The target is 4a-hydroxytetrahydrobiopterin dehydratase from Paracoccus.

Target sequence: MILEPDDIARRLADRDGWSLSPDGKAITRRFDFKGFAKAVEMANLAGWLGNKRGHHPDVAFGWGYCQVSFTTHDAGGLTDADFAAAAHLDALLS

Starting nanobody, numbered sequentially along the chain: QVQLVESGGGLVQPRGSLRLSCAASGFVSSIITVSWYRQAPGKEREMVSTIFLGLGITNYSDSVKGRFTISRDNAKNTVYLHMNSLKPEDTAVYYCNAYALSGEPWGQGTQVTVSS

Folding the sequences together gives this model.
Amino acid sequence: MILEPDDIARRLADRDGWSLSPDGKAITRRFDFKGFAKAVEMANLAGWLGNKRGHHPDVAFGWGYCQVSFTTHDAGGLTDADFAAAAHLDALLS
Amino acid sequence: QVQLVESGGGLVQPRGSLRLSCAASGFVSSIITVSWYRQAPGKEREMVSTIFLGLGITNYSDSVKGRFTISRDNAKNTVYLHMNSLKPEDTAVYYCNAYALSGEPWGQGTQVTVSS
């Protein structure tokens, strides 16, 4: 079920580090690292999480960064699954 | 193409300690995470602890947090589960599992029995 914009804004207000994509259909968190190796390993962690939840992120990374995004493609926007995945990722890192 | 072998299980008294080993062989450089699971009789297999080898991040289920520690020895391609303050509820078959580029293999399991 696609979430309403007010609900999305409320959930994002409580979830540090995550931001809304320009089109409003994804939530994104950027991780910064020294060099490339840690960025690759963050991408691997995001992949592991995606497989465990059956809800896979889109991941972009390069020298010094890894960006993890969640959206529900079948719904055409954000659902509870996206925020649950973001919460799980944050918990792995705390 | 990764193989895992658990060892170190046994019978132990309450409040005792035990160290389980998960030795990896084959394409070990493809391993991203190693996890310990356990399954008690009549229960579903549950996650106990996970280590993300590249980042060095460790996680624990609430039931073992503060009592169990996961660690690794890269020279031996082995992940350990150090179990302290053991309780009868910890009695189970313990399995290691890898998340690897080549697959997600399971070990055969090692029995841990905490006597009452």
């Amino acid at each position: 079920m696609i979430l309403e914009p007010d609900d999305i804004a409320r959930r994002l207000a409580d979830r540090d580090g995550w931001s809304l994509s320009p089109d409003g259909k994804a939530i994104t968190r950027r991780f910064d690292f020294k060099g490339f190796a840690k960025a690759v390993e963050m991408a691997n962690l995001a992949g592991w999480l995606g497989n465990k939840r059956g809800h896979h992120p889109d991941v972009a990374f390069g020298w010094g960064y890894c960006q993890v995004s969640f959206t529900t493609h079948d719904a055409g926007g954000l659902t509870d699954a996206d925020f649950a995945a973001a919460a799980h990722l944050d918990a792995l890192l705390s | 193409q990764v193989q895992l072998v658990e060892s170190g299980g046994g019978l132990v008294q309450p409040r005792g300690s035990l160290r389980l080993s998960c030795a990896a062989s084959g394409f070990v450089s493809s391993i991203i995470t190693v996890s310990w699971y356990r399954q008690a009789p009549g229960k579903e297999r549950e996650m106990v602890s996970t280590i993300f080898l590249g980042l060095g991040i460790t996680n624990y289920s609430d039931s073992v947090k503060g009592r169990f520690t996961i660690s690794r020895d890269n020279a031996k391609n082995t992940v350990y589960l150090h179990m302290n303050s053991l309780k009868p509820e910890d009695t189970a078959v313990y399995y290691c599992n890898a998340y690897a580029l080549s697959g997600e293999p399971w070990g055969q399991g090692t029995q841990v029995t905490v006597s009452s």

No measurements stand behind what follows; all structures and outcomes are computed predictions.

## T33L

The first mutant put leucine in place of the nanobody's Thr33, a CDR1 residue that lay against the target's Trp48 and hydrogen-bonded to it. The modelled interface improved, and this mutant became the incumbent, the best design so far.

Leu33 kept only the packing, while the binder's Asn59 gained a hydrogen bond to the backbone of the target's Leu92. Tryptophan's broad ring system probably suited a nonpolar neighbor well enough to make the threonine's bond dispensable.

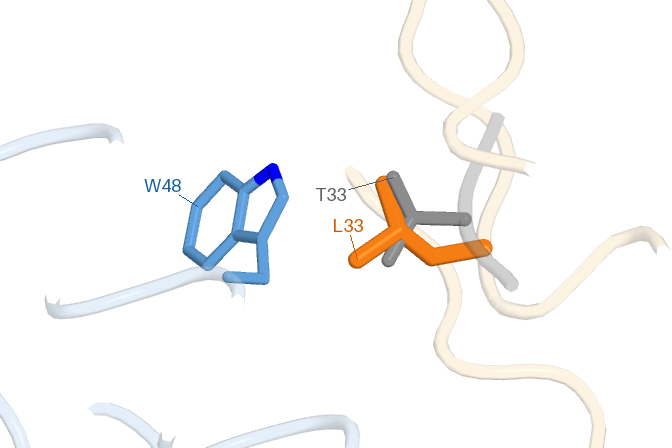
T33L beside the target's Trp48, with the old side chain in gray, the new one in orange and target residues in blue. These views use one predicted model apiece and draw its polar contacts as dashes; the discussion ignores those that don't recur across predictions.

## N59Q

Asn59, in CDR2, rested on the target's Leu92 as well as bonding to its backbone. Lengthening it to glutamine was predicted to destabilize the complex.

Gln59 still touched Leu92, but the hydrogen bond was gone. The extra methylene likely carried the same amide group out of position.

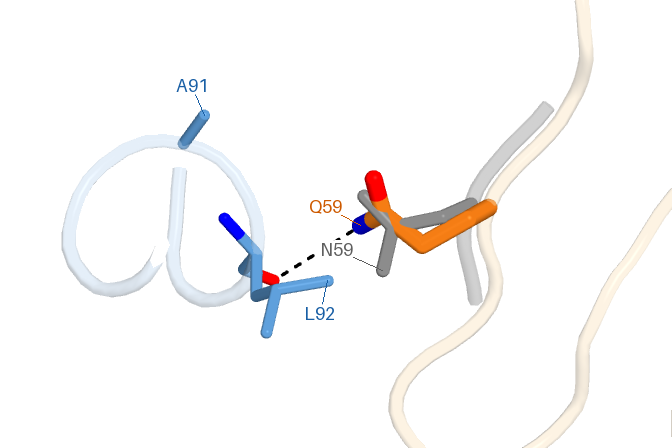
N59Q near the target's Ala91 and Leu92.

## L33A and L101R

Leu33, which leaned on the target's Trp48, shrank to alanine. Leu101, a CDR3 residue with no lasting target contact, became arginine. Together the edits improved the modelled interface, and both passed into the new incumbent.

Ala33 only grazed Trp48, and Arg101 found no steady partner. The binder's Met47 came to rest against the target's Lys52, while its Tyr99 lost a hydrogen bond to the target's Asn51. A smaller residue at 33 may have let the surfaces settle differently, though this mutant alone could not separate the edits.

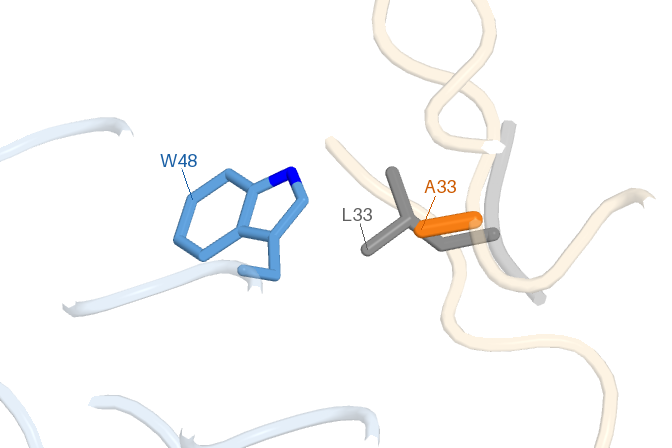
L33A next to the target's Trp48.

## N59D and Y99H

This mutant swapped Asn59, the partner of the target's Leu92, for aspartate, and CDR3's Tyr99, which lay on the target's Trp48, for histidine. The modelled interface deteriorated sharply.

No reliable binding arrangement emerged. Aspartate lacks asparagine's hydrogen-bond donor, and histidine offers a smaller, more polar ring than tyrosine, so either edit could have been responsible.

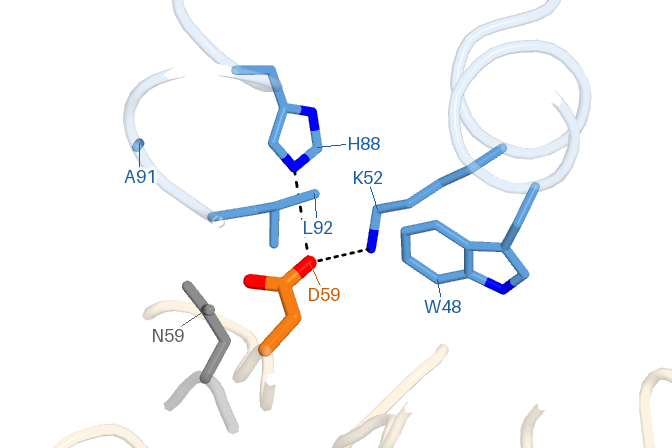
N59D with the target's Trp48, Lys52, His88, Ala91 and Leu92.

## I32A

Ile32 in CDR1 sat against the target's Asn44. Trimming it to alanine was predicted to destabilize the complex greatly.

The nanobody adopted a different pose, with Ala32 meeting the target's Leu12 and Ala13. With alanine at both 32 and 33, the loop may have had too little bulk to hold its original place.

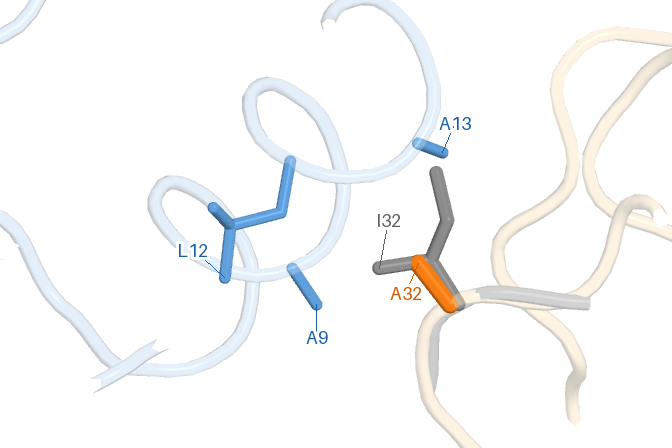
I32A near the target's Ala9, Leu12 and Ala13, with the old binder laid onto the new pose.

## S35G and F52W

The binder's Ser35, which just brushed the target's Trp48, became glycine. CDR2's Phe52, nestled among the target's Leu45, Trp48 and Leu92, became tryptophan. A large deterioration of the modelled interface followed.

The binder's Trp52 reached Leu45 and Trp48 but not Leu92, and Gly35 made no steady contact. The binder's Met47 lost the target's Trp48 and Lys52, and its Gly54 lost a backbone hydrogen bond to the target's Lys38. The bigger ring may have pried the surfaces apart, although glycine could also have loosened the fold.

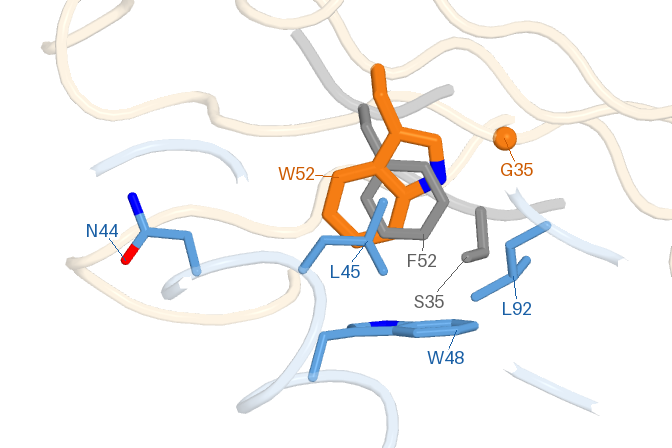
F52W and S35G with the target's Asn44, Leu45, Trp48 and Leu92.

## Y99Q

Here the only edit was to Tyr99, whose ring lay against the target's Trp48. Glutamine in its place was predicted to destabilize the complex severely.

The nanobody could no longer be placed with confidence. A flexible amide was probably a poor substitute for an aromatic surface beside tryptophan.

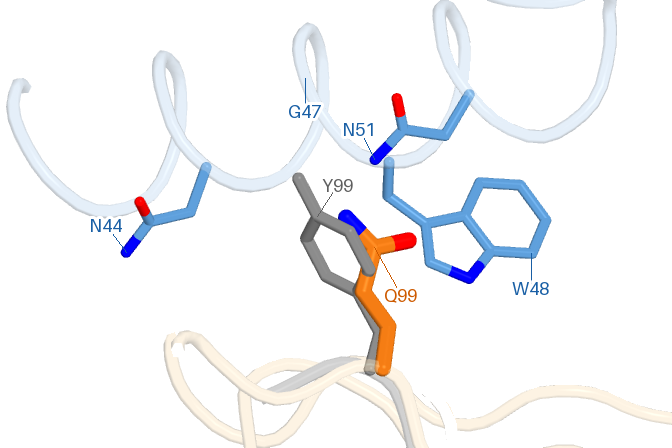
Y99Q among the target's Asn44, Gly47, Trp48 and Asn51.

## T50I

Thr50 in CDR2, another neighbor of the target's Trp48, became isoleucine. The modelled interface was rated about the same, and the incumbent stayed.

The pose changed, however, bringing Ile50 against the target's Pro5. The tie therefore compared different ways of docking and did not show that isoleucine fitted beside Trp48.

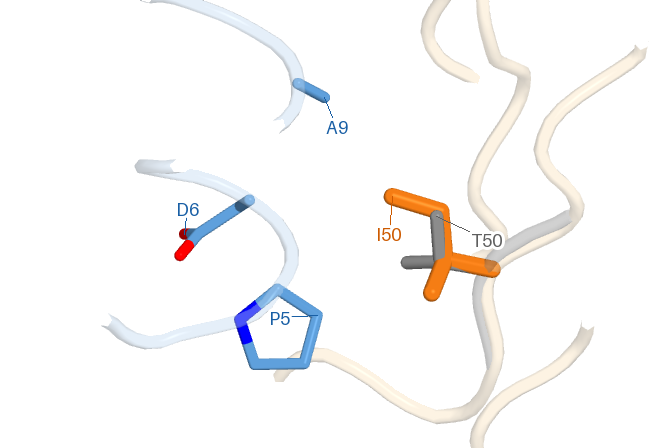
T50I near the target's Pro5, Asp6 and Ala9, with the old binder laid onto the new pose.

## G54R and L55R

Two CDR2 residues became arginine: Gly54, whose backbone bonded to the target's Lys38, and Leu55, which covered the target's Glu41, Met42 and Leu45. The pair was predicted to be strongly destabilizing.

No dependable pose was found. Although Glu41 offered an opposite charge, the arginines may have been repelled by Lys38 or ill suited to the greasy Met42 and Leu45. Losing glycine could also have strained the turn.

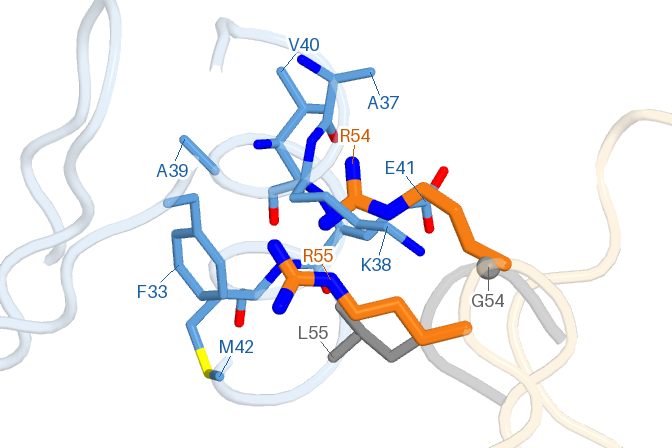
G54R and L55R near the target's Lys38, Glu41 and Met42, with the mutant laid onto the earlier design's pose.

## R101L

The binder's Arg101, which had no regular target partner, reverted to leucine. The modelled interface was essentially unchanged, so arginine remained in the incumbent.

Leu101 stayed clear of the target too. Because this mutant kept Ala33 without the arginine, it pointed to L33A as the source of that pair's earlier gain.

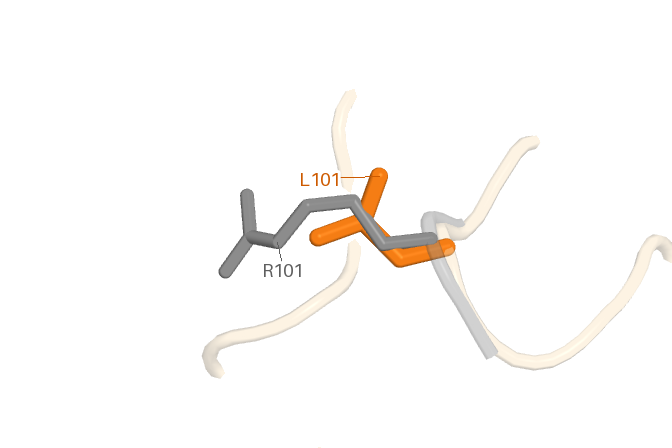
R101L, with no target residue close enough to be drawn.

## F52L and Y99P

Leucine replaced the binder's Phe52, which touched the target's Leu45, Trp48 and Leu92, and proline replaced Tyr99, also on Trp48. The modelled interface deteriorated badly.

The prediction settled on no trustworthy pose. Both edits took an aromatic ring away from Trp48, and proline may also have distorted CDR3, so leucine's own effect remained unknown.

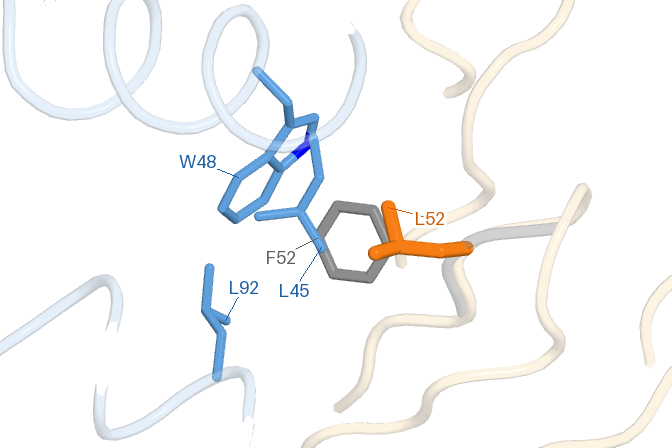
F52L with the target's Leu45, Trp48 and Leu92, the mutant laid onto the earlier design's pose.

## A33P and S35P

The binder's Ala33 and Ser35, each in only glancing contact with the target's Trp48, both became proline. This was predicted to destabilize the complex by a wide margin.

The docking became uncertain. Proline restricts the backbone and lacks an amide hydrogen, so a pair this close together may have disrupted the strand leading out of CDR1.

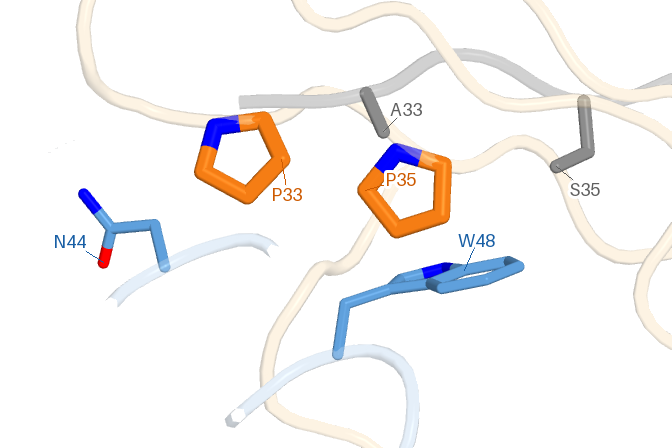
A33P and S35P near the target's Asn44 and Trp48.

## L55D and I57F

Aspartate took the place of Leu55, which lay across the target's Glu41, Met42 and Leu45. Phenylalanine replaced CDR2's Ile57, which skimmed the target's Leu45, Leu92 and Leu93. The modelled interface suffered a steep deterioration.

No convincing arrangement remained. A carboxylate would be unwelcome on a hydrophobic patch beside Glu41, and the new ring may have crowded the leucines, but neither edit was tested alone.

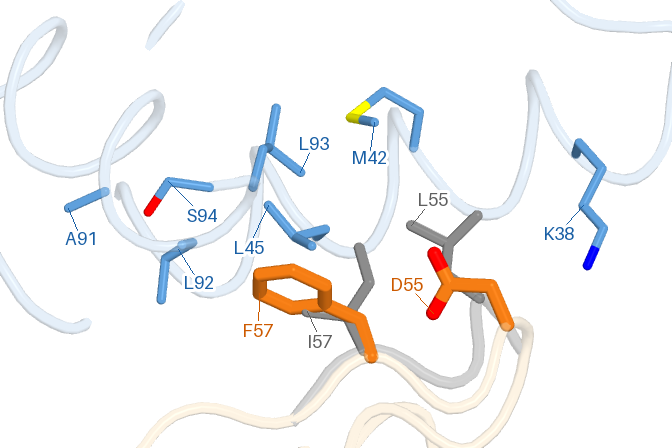
L55D and I57F near the target's Met42, Leu45, Leu92 and Leu93, with the mutant laid onto the earlier design's pose.

## S29F and R101P

Neither CDR1's Ser29 nor CDR3's Arg101 made lasting contact with the target. Changing them to phenylalanine and proline left the predicted stability of the complex about level, and neither edit was kept.

The new residues also stayed off the target. The binder's Tyr99 gained a hydrogen bond to the backbone of the target's Gly47 and contact with its Asn51, while the binder's Met47 lost the target's Lys52. These indirect shifts may have cancelled out.

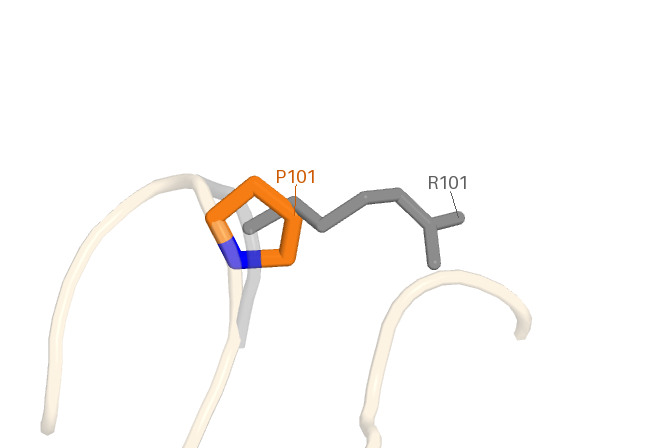
R101P, with no target residue near enough to show.

## I32S and F52Y

Each edit introduced a hydroxyl: serine for the binder's Ile32, beside the target's Asn44, and tyrosine for its Phe52, among the target's Leu45, Trp48 and Leu92. Substantial destabilization of the complex was predicted.

The nanobody moved to another site. Ser32 bonded to the backbone of the target's Ala9 and Ala13, while Tyr52 bonded to that of Pro5 and met Ile8, Ala9, Leu12 and Leu20. Since shrinking residue 32 had already displaced the binder once, the tyrosine need not have been the cause.

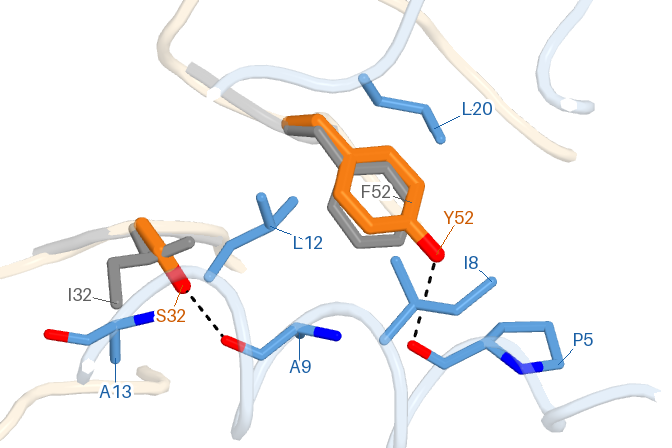
I32S and F52Y with the target's Pro5, Ile8, Ala9, Leu12, Ala13 and Leu20, the old binder laid onto the new pose.

## L55I and Y99E

The binder's Leu55, on the target's Glu41, Met42 and Leu45, became its isomer isoleucine, and Tyr99, on the target's Trp48, became glutamate. The modelled interface deteriorated drastically.

The complex had no well-defined pose. Given the result with glutamine at 99, glutamate seemed the likelier cause, leaving the effect of isoleucine unresolved.

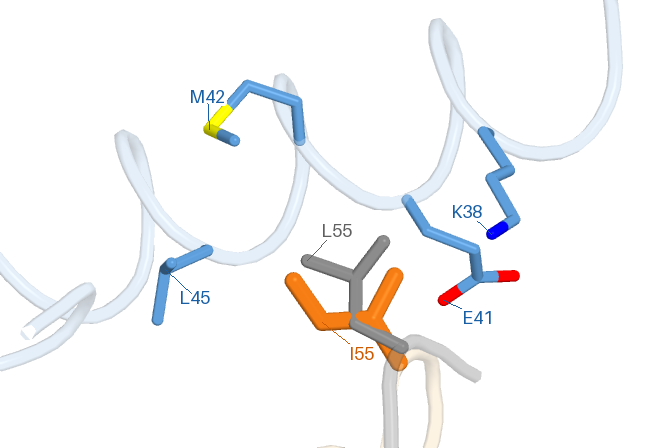
L55I beside the target's Lys38, Glu41, Met42 and Leu45.

## Y99S

Serine replaced the binder's Tyr99, removing the ring that rested on the target's Trp48. The edit was predicted to destabilize the complex, though less than glutamine had.

Ser99 hydrogen-bonded to Trp48, while the binder's Met47 lost touch with the target's Trp48 and Lys52. The new bond may have softened the loss, but it apparently could not replace aromatic packing.

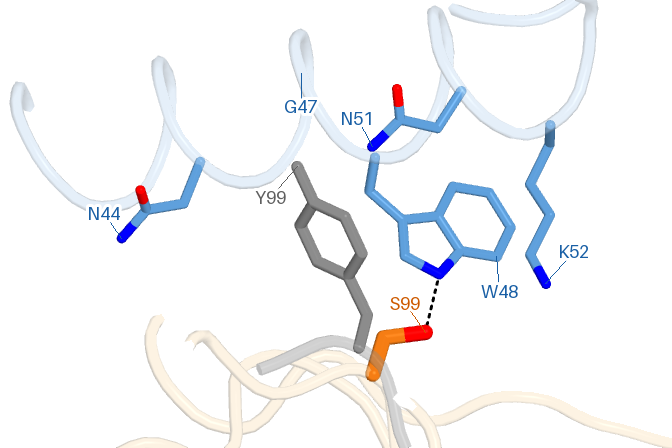
Y99S with the target's Asn44, Gly47, Trp48, Asn51 and Lys52.

## I32A and A33V

The binder's Ile32, against the target's Asn44, became alanine, while Ala33, at the fringe of the target's Trp48, grew to valine. The modelled interface improved, making this mutant the incumbent.

Ala32 stayed on Asn44, and Val33 made fuller contact with Trp48. I32A alone had been very costly, so valine reversed its effect, perhaps by restoring bulk where it could reach the tryptophan. Valine was never tried alongside Ile32.

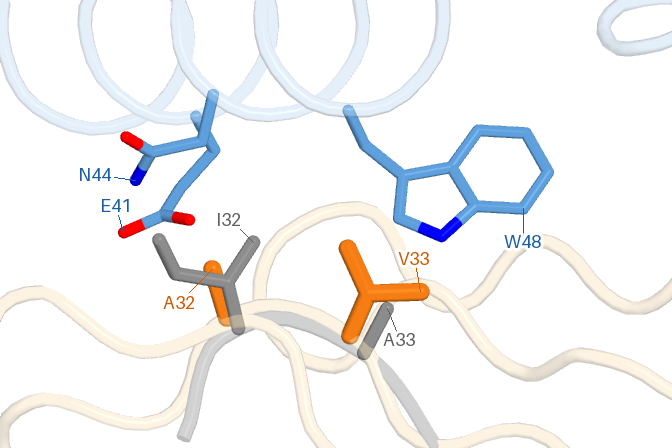
I32A and A33V beside the target's Glu41, Asn44 and Trp48.

## The final design

That mutant was the best overall, differing from the start by I32A, T33V and L101R. Its modelled interface was greatly improved over the original, though predicted with only moderate confidence.

Final sequence: QVQLVESGGGLVQPRGSLRLSCAASGFVSSIAVVSWYRQAPGKEREMVSTIFLGLGITNYSDSVKGRFTISRDNAKNTVYLHMNSLKPEDTAVYYCNAYARSGEPWGQGTQVTVSS

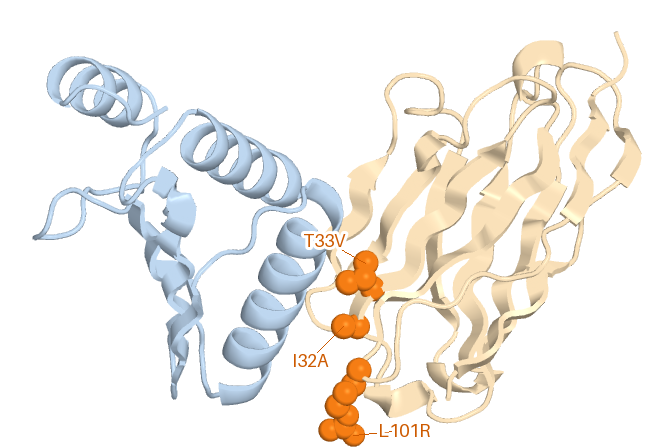
The whole final complex, with the target in pale blue, the binder in pale orange and side chains that differ from the start as orange spheres.

## What this target wants

The predictions favor a largely nonpolar grip on the target's helical face around Trp48. In the binder, that means compact, hydrophobic Val33 and aromatic Tyr99 against the tryptophan, Phe52 spanning the target's Leu45, Trp48 and Leu92, and Leu55 covering its Glu41, Met42 and Leu45. Binder positions 32 and 33 are best chosen together, since Ala32 stayed on the target's Asn44 with valine next door but not with alanine.

Hydrogen bonds complete the modelled interface: the binder's Asn59 to the backbone of the target's Leu92, its Gly54 backbone to the target's Lys38, and CDR3's Glu104 to the target's Asn51. Binder positions 29 and 101 appeared tolerant.

The predictions argue most directly against lengthening Asn59 or trading Tyr99 for a nonaromatic polar residue. They also discourage charges at 54 and 55, prolines at 33 and 35, and replacements for Phe52, although those edits were tested only in pairs.